# Notebook: a 69-residue minibinder against the COQ10 START domain

The target is the bacterial coenzyme Q-binding protein COQ10, START domain-containing protein.

Target sequence: MSQYEHTITVNSPPQQVFSFVSHVDNLPRYLPTVTNAMPQGSGRVRVQGETAGRPYDSDGYYRVATARRRIEWGSDGENRYHGWLEVKGDGDDTTAAVTVHLSFDPRPDIADKYDQQSGDRHRTIQEGLEHALQSIKHQCESKGDTIESRAT

Starting binder sequence: SYYADIFLAFFFFEIDDPEFFRDVAREIAEEMRREGASNREIRGFLDQFESIFGFFFDDNFEDLRREYQ

Backbone model:
Amino acid sequence: MSQYEHTITVNSPPQQVFSFVSHVDNLPRYLPTVTNAMPQGSGRVRVQGETAGRPYDSDGYYRVATARRRIEWGSDGENRYHGWLEVKGDGDDTTAAVTVHLSFDPRPDIADKYDQQSGDRHRTIQEGLEHALQSIKHQCESKGDTIESRAT
Amino acid sequence: SYYADIFLAFFFFEIDDPEFFRDVAREIAEEMRREGASNREIRGFLDQFESIFGFFFDDNFEDLRREYQ
Repeated sequence: MSQYEHTITVNSPPQQVFSFVSHVDNLPRYLPTVTNAMPQGSGRVRVQGETAGRPYDSDGYYRVATARRRIEWGSDGENRYHGWLEVKGDGDDTTAAVTVHLSFDPRPDIADKYDQQSGDRHRTIQEGLEHALQSIKHQCESKGDTIESRAT
Repeated sequence: SYYADIFLAFFFFEIDDPEFFRDVAREIAEEMRREGASNREIRGFLDQFESIFGFFFDDNFEDLRREYQ
């Protein structure tokens, strides 16, 4: 079994960060390669994307626990992906800690192959986590600049 | 890097197309050729791509590598 986890600081209030990352419509704004995302009902999400001119279209479970500021996702496929994202911070904070966790627990023949060919793979996955988290940071910190109207 | 983004698509949403990664590798190799990369450079890319993603598919890249001999 392989697990990957990374945490960054986002200079935006925790509830604003969570509201952004938890809305399915926002997935294309912070997940590289994703071009569209749609709720499917019953805790499912459909995601469409493109990489190197090759489109993909996939679905999986997507669970939001608003009180804990936590999102969980995964697929029902044979490779058994699971991930979660948590946003931590106190209610008065102007910064949030965002953690992403991925796990991959495939059947033994795939797991053995995965472990034997581990060269740059772990570094590649960590770079991907960093890229997605920096995209969240960029979006949340830029978004704060556009809606600060207090006058009525 | 684009390898990282490809891996995230897999880890967030399992891609249910058994040829997806081979098709991605072929498209990148052809773009490298159009931009003037040598066949040796392209085979080097294909070796690296297989080392990262090879557990996703049954076939190796031998037929694909032969296209860039």

Every structure and every binding outcome below is computed; nothing here has been measured at the bench.

## 1. F11->E, E27->Y, F55->D

This variant of the starting design combines three mutations: F11->E in the loop after helix 1, E27->Y in helix 2 and F55->D in helix 3. It is predicted to bind far worse, so the starting design remains the running best. Before the change, binder F11 lies against target Y81, L102, F104 and I125, F55 covers F104, I110, K113, Y114 and R121, and E27 leans on A52. Afterwards the model settles on no reliable placement, so the new contacts cannot be read. Two acids replacing phenylalanines in largely greasy surroundings probably hurt, but the three mutations are not separated.

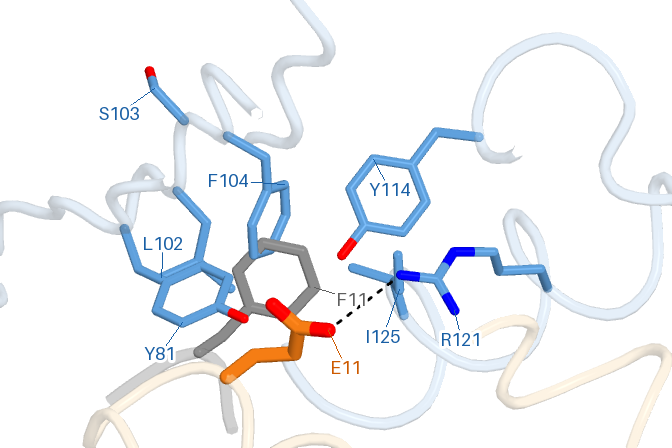
F11->E in close-up, with the old side chain in gray, the new one in orange and target residues including Y81, L102, F104 and I125 in blue. In every panel, a dashed line is a polar contact in that particular model; the discussion ignores those that don't recur across predictions.

## 2. E14->S

The single mutation E14->S, in the loop between helices 1 and 2, ranks about the same as the running best and is not carried forward. Binder E14 hydrogen-bonds to target S75, rests on Y81 and, through its backbone, hydrogen-bonds to S58. The shorter S14 only grazes S58, G74 and S75. The binder also shifts: F7 gains L102, E50 gains a hydrogen bond to Y114 and F55 reaches P106, while F11 loses I125. These gains may offset what the smaller side chain gives up.

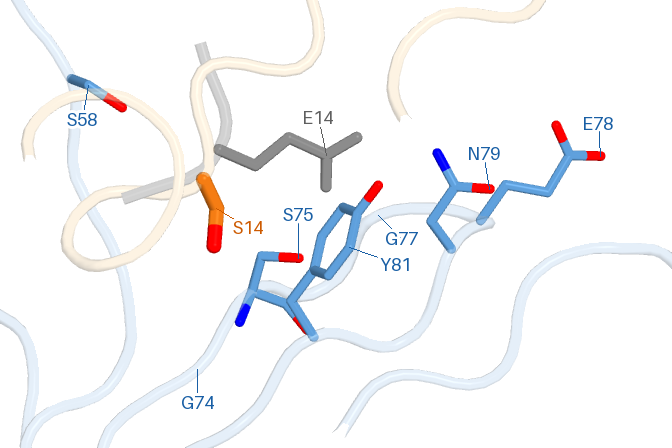
E14->S in close-up, with target residues including S58, G74, S75 and Y81.

## 3. V24->Y

With V24->Y, in helix 2, the variant ranks far worse, and the starting design stays the running best. Binder V24 is a small, greasy side chain resting on target T51 and R54. With Y24 in its place, the modelled binder has no dependable position on the target, so no replacement contacts can be described. Tyrosine is much larger than valine and carries a polar hydroxyl; the likeliest reading is that this spot has little room for the extra bulk.

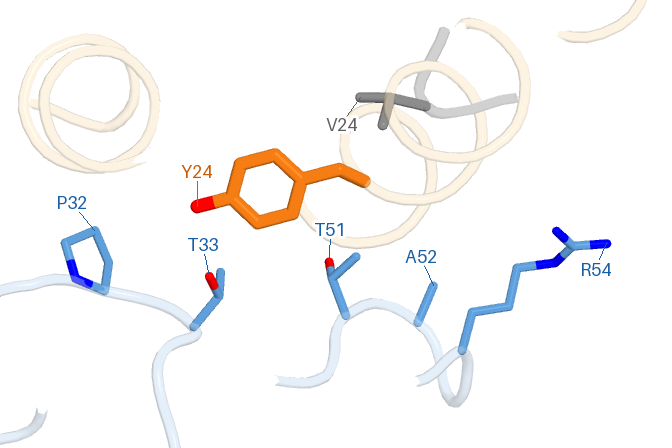
V24->Y in close-up, with target residues P32, T33, T51, A52 and R54.

## 4. F7->E, F20->V, F56->W

Three mutations arrive together here: F7->E in helix 1, F20->V in helix 2 and F56->W in helix 3. The variant is expected to lose a great deal of affinity, and none of them is kept. In the running best, binder F7 sits against target R121, T124 and I125, F20 against R54 and Y56, and F56 only brushes Y81. The new complex is too uncertain to read contact by contact. F7->E swaps a greasy ring for a charge, which may suit I125 poorly, but the damage cannot be assigned to one mutation.

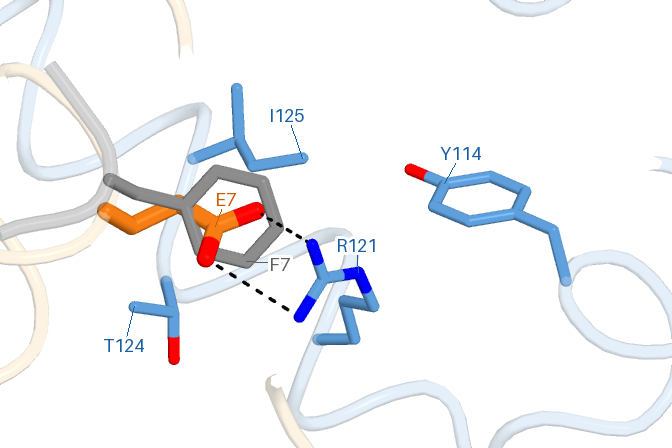
F7->E in close-up, with target residues Y114, R121, T124 and I125.

## 5. Y3->L

Y3->L, near the start of helix 1, leaves the predicted ranking about where it was, and the running best keeps Y3. Both binder side chains, old and new, make only slight contact with target T124. Elsewhere, F12 picks up L102 and the backbone of F55 gains a hydrogen bond to Q117, without a visible benefit in the ranking. Since so little rests on this side chain, exchanging an aromatic for a smaller greasy residue plausibly matters little.

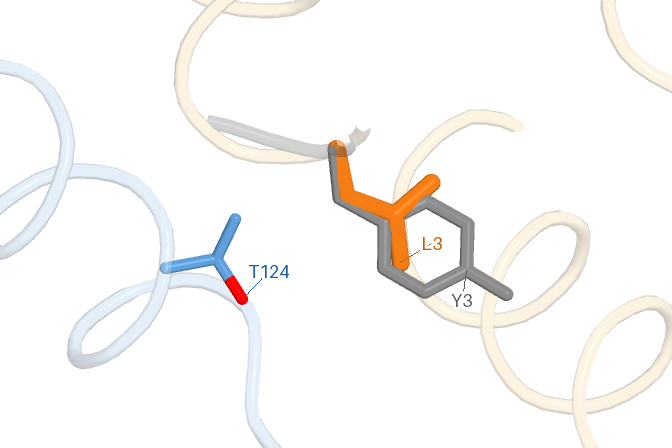
Y3->L in close-up, with target residue T124.

## 6. I15->P

The mutation I15->P, in the loop joining helices 1 and 2, is predicted to bind far better. This variant becomes the running best, and P15 is carried forward. Binder I15 rests on target Y56, whereas P15 merely skims D57 and S58, so its own contacts do not account for the gain. The whole pose moves instead. F7 gains L102 and G128, and the backbone of L8 forms a hydrogen bond to T33, while F11 leaves Y81, L102 and I125. Proline is the most rigid residue in a chain, and it may help hold the loop in a shape that favors this new placement.

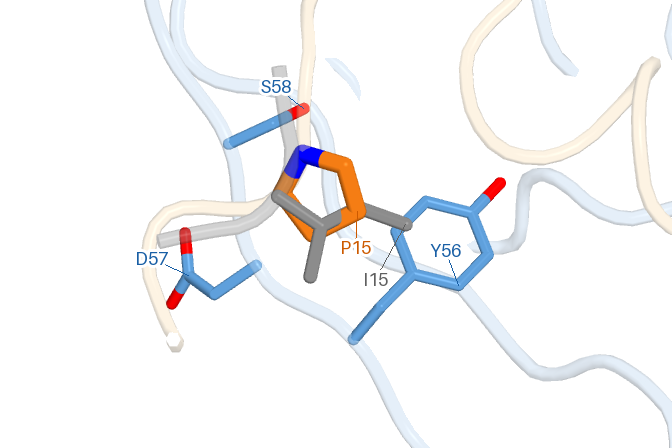
I15->P in close-up, with target residues Y56, D57 and S58.

## 7. D5->P, E50->D, F55->A

Built on the P15 design, this variant carries D5->P in helix 1 with E50->D and F55->A in helix 3, and it ranks far worse. The running best is unchanged. Binder F55 covers target F104, P106 and R121; A55 keeps only F104. D50 trades E50's contact and hydrogen bond with Y114 for a salt bridge to K113, and P5 loses D5's light touches on T33, T51 and H131. Contacts from S1 and A4 to E127 vanish too. Shrinking the ring at 55 probably costs greasy contact, though its share of the drop is not isolated.

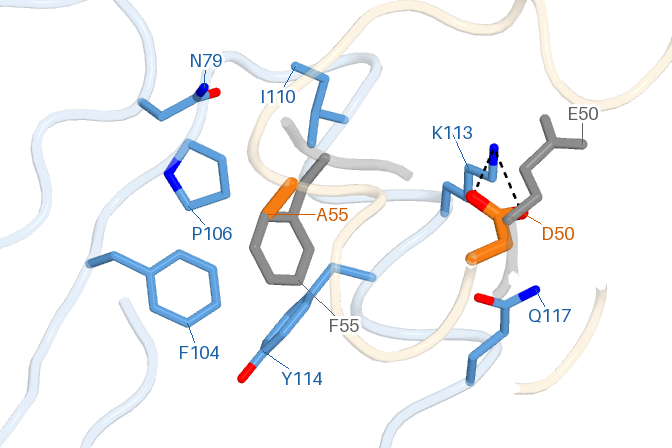
F55->A and E50->D in close-up, with target residues including F104, P106, K113 and Y114.

## 8. F56->L

F56->L, at the end of helix 3, is tested alone and is predicted to bind far worse than the running best, which keeps F56. In that design binder F56 lies against target F104; L56 has no lasting contact with the target. New backbone hydrogen bonds from F12 to W73 and from I52 to R121 do not make up for it, and those from L8 to T33 and from E14 to S75 disappear. Leucine is greasy but not aromatic, so the loss of ring contact with F104 is a reasonable, if partial, explanation.

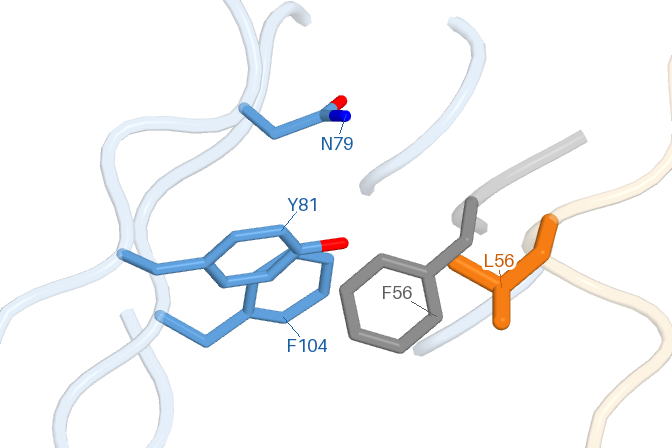
F56->L in close-up, with target residues N79, Y81 and F104.

## 9. Y3->H, F11->N, E50->A

Combining Y3->H in helix 1, F11->N in the following loop and E50->A in helix 3 gives a variant that ranks far worse; all three are dropped. In the running best, binder F11 fills a greasy patch of target L31, W73, V100, L129 and A132, and its backbone hydrogen-bonds to W73 and Y81. Y3 rests on T124, and E50 both touches and hydrogen-bonds to Y114. No trustworthy pose emerges for the variant. Polar N11 is a poor match for that greasy patch, which may be a large part of the trouble, but the other two mutations cloud the reading.

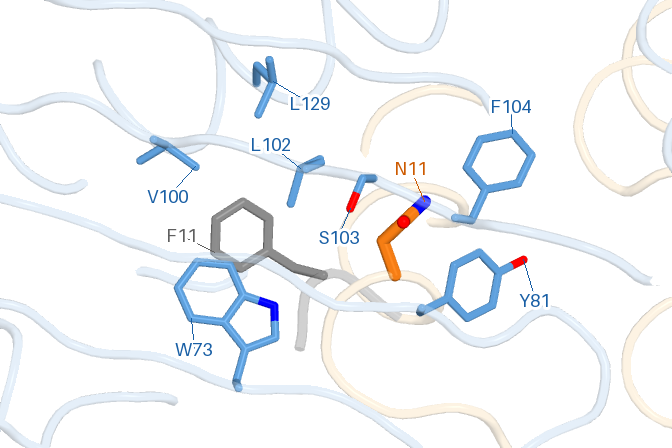
F11->N in close-up, with target residues including W73, Y81, V100 and L129.

## 10. F53->Y

F53->Y, in helix 3, adds a single hydroxyl, and the variant is expected to have far lower affinity than the running best, so F53 stays. Binder F53 only grazes target T124, and Y53 does not hold even that. Around it, F7 loses G128, F10 loses Y81 and the backbone of L8 loses its hydrogen bond to T33, while F11 gains L102 and L8 gains A132. So small a direct contact does not explain so large a drop, and the cause stays open.

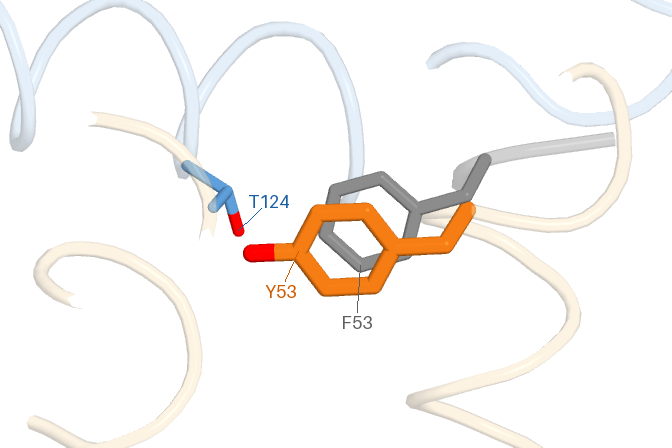
F53->Y in close-up, with target residue T124.

## 11. G54->A

G54->A, the neighboring position in helix 3, ranks far worse than the running best, which retains G54. Direct contact hardly differs: binder G54 and A54 both skim target I110 and Y114. Other places change more, as F7 loses G128, A9 loses Y56 and the backbone of L8 loses its hydrogen bond to T33, while F10 gains T51. Alanine adds only a methyl group. That group may be unwelcome in a tight spot, but the contacts alone do not settle it.

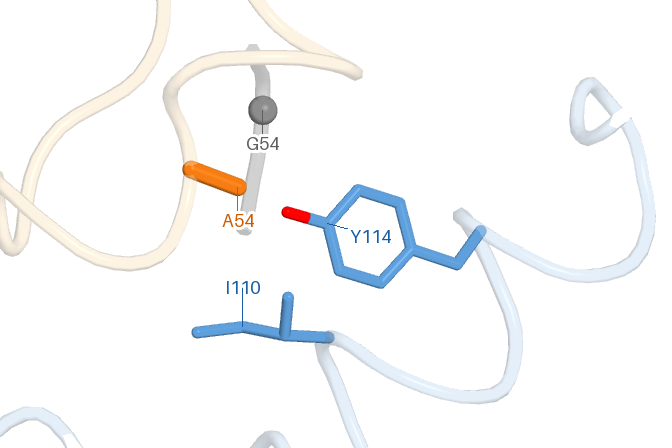
G54->A in close-up, with target residues I110 and Y114.

## 12. F13->L

For F13->L, in the loop after helix 1, the model predicts worse binding, a plain drop rather than a collapse, and F13 remains in the running best. Binder F13 spreads over target V45, V47, S58, D59, G60, Y61 and G74. L13 keeps most of these but gives up V45 and Y61, while its backbone gains a hydrogen bond to S58. Leucine is smaller and lacks a ring, so it likely covers this broad surface less fully.

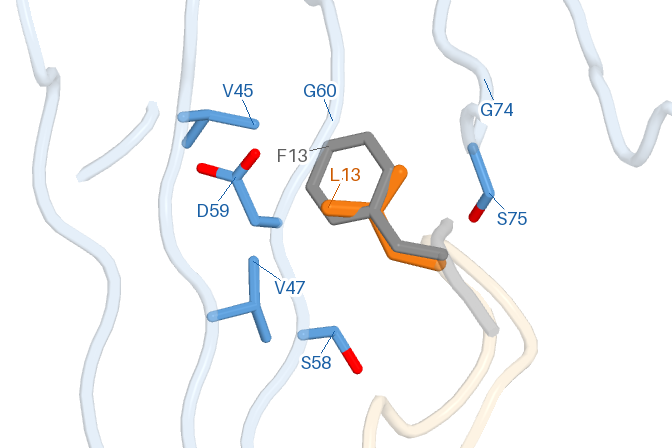
F13->L in close-up, with target residues including V45, V47, D59 and G74.

## 13. I6->V, L8->R, F56->H

This variant joins I6->V and L8->R in helix 1 to F56->H in helix 3, and it is predicted to bind far worse; none is adopted. V6 touches target T51 as lightly as I6 does. Binder L8 sits on P32 and G128, whereas R8 keeps G128, adds H131 and loses the backbone hydrogen bond to T33. H56 leaves F104 and hydrogen-bonds to E78. The pose shifts as well, and S1 and A4 lose E127. A charge at position 8 may fit poorly beside P32, but F56->L alone also ranks far worse, so the blame cannot be divided.

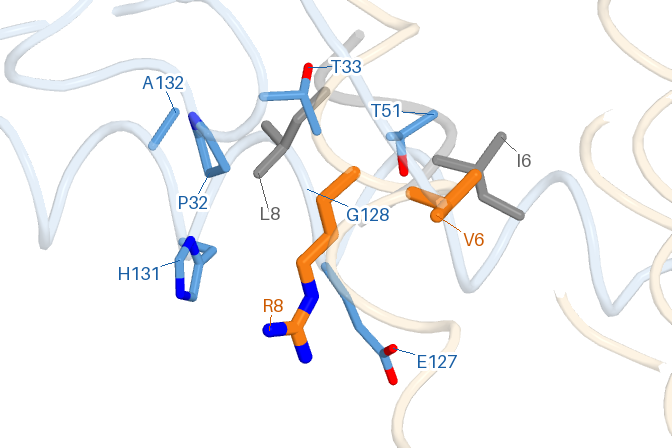
L8->R and I6->V in close-up, with target residues including P32, T51, G128 and H131.

## 14. F11->Y

F11->Y, in the loop after helix 1, is made alone and ranks far worse; the running best keeps F11. Binder F11 occupies the greasy patch formed by target L31, W73, V100, L129 and A132, with backbone hydrogen bonds to W73 and Y81. Y11 abandons all of that and lies on V47 and Y81 instead, as the binder moves and F7 lets go of L102 and G128. The two side chains differ only by a hydroxyl, so its polarity is the probable reason the greasy patch no longer holds this residue.

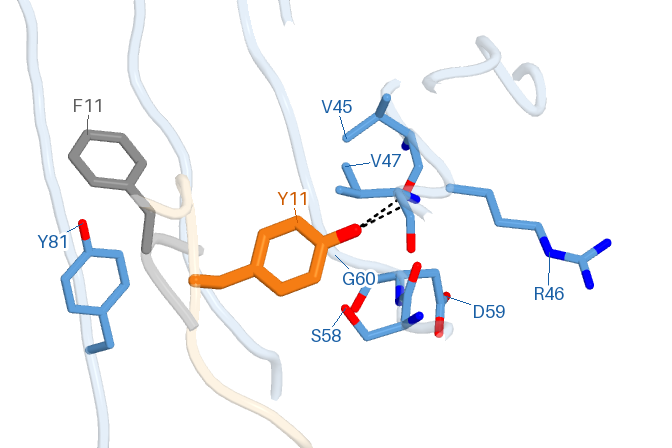
F11->Y in close-up, with the old binder laid onto the new pose and target residues including V45, V47, D59 and Y81.

## 15. L8->F, F11->V, P15->H

Here L8->F in helix 1 comes with F11->V and P15->H in the loop, and the variant is predicted to bind worse than the running best, which does not change. Binder F8 gains contact, reaching target L31, P32, G128 and A132. V11, however, just brushes Y81 and L102, leaving F11's former partners, and H15 grazes N79 in place of D57 and S58. Valine is greasy but much smaller than phenylalanine, so it probably fills the patch poorly. How much each mutation contributes remains unknown.

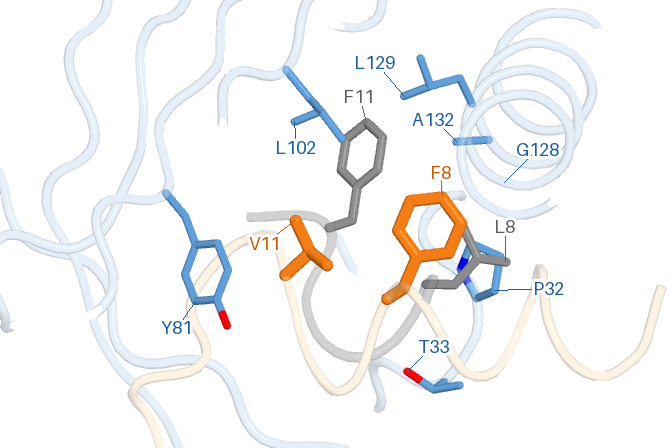
L8->F and F11->V in close-up, with target residues including P32, L102, G128 and L129.

## 16. F20->I, E31->Q, F55->W

Three mutations, F20->I and E31->Q in helix 2 and F55->W in helix 3, make a variant that ranks better than the running best. It takes over that role, and all three are carried forward along with P15. Binder W55 keeps target F104 and R121, adds I110 and Y114, and gains a backbone hydrogen bond to N79, though it gives up P106. I20 holds R54 and Y56 but loses T51, and position 31 has no steady contact either way. Tryptophan's larger aromatic surface is a plausible source of the improvement, but no variant tests it alone.

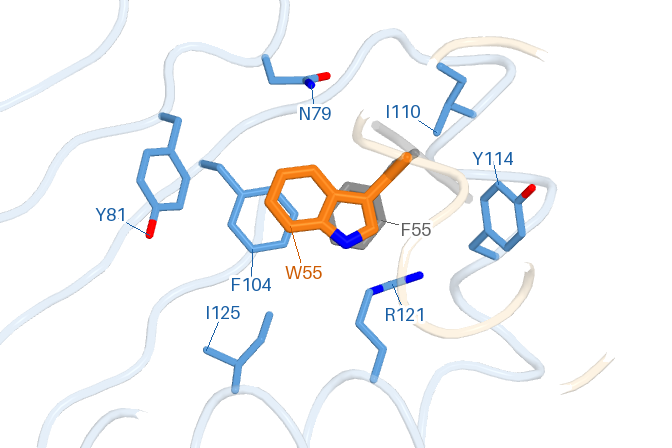
F55->W in close-up, with target residues including N79, F104, I110, Y114 and R121.

## 17. F10->L, W55->F, F56->M

Made from the new running best, this variant carries F10->L in helix 1 with W55->F and F56->M in helix 3, and it is expected to bind far worse. The running best stands. L10 still rests on target T51 and Y56, but the backbone hydrogen bond from position 10 to Y81 is gone. F55 retains F104, Y114 and R121 while losing I110 and the backbone hydrogen bond to N79; M56 now makes a backbone hydrogen bond to N79, which F56 only grazes. Less aromatic surface may weaken the fit, but the three effects are not separated.

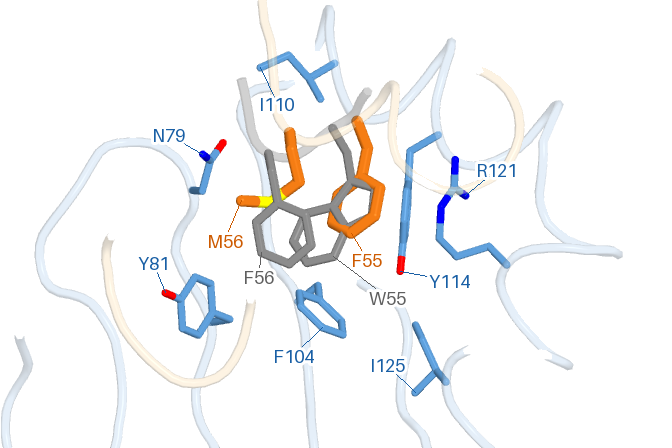
W55->F and F56->M in close-up, with target residues including N79, F104, I110 and Y114.

## The best design

The overall best is the variant from entry 16, which carries I15->P, F20->I, E31->Q and F55->W and is predicted to bind far better than the starting design.

Final binder sequence: SYYADIFLAFFFFEPDDPEIFRDVAREIAEQMRREGASNREIRGFLDQFESIFGWFFDDNFEDLRREYQ

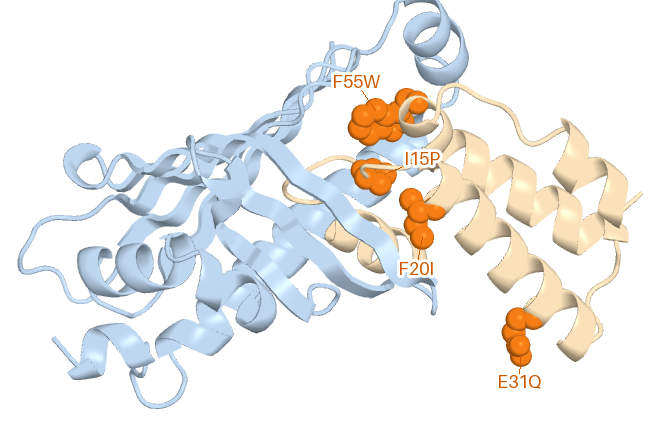
The whole final complex, with the target in pale blue, the binder in pale orange and the side chains that differ from the start as orange spheres.

## What this target wants from a binder

The predictions favor a greasy, aromatic loop after helix 1. Binder F11 is its clearest anchor: the patch of target L31, W73, V100, L129 and A132 favors phenylalanine, and tyrosine alone is strongly disfavored. Acidic, amide and small greasy replacements also fare badly, though only in combinations. F13 should stay large and aromatic over V45, V47 and the D59–Y61 stretch, since leucine costs something. At position 15, proline is strongly favored over isoleucine, perhaps through loop shape rather than direct contact.

On helix 3, position 55 appears to want a broad aromatic residue against F104, I110, Y114 and R121. Tryptophan appears in the best design, while alanine and aspartate appear only in poor combinations. F56 is best left alone, as leucine is strongly disfavored. F53 and G54 also tolerate their tested changes badly, for reasons the contacts do not show.

On helix 2, position 24 favors small, greasy valine over tyrosine, and D23 offers a salt bridge to target R54 that is worth keeping, though it is never tested. Positions 3 and 14 look more forgiving: Y3->L and E14->S alone change little. Overall, the predictions advise against placing charge or extra polarity in the greasy patches, and against trimming the aromatic side chains that cover them.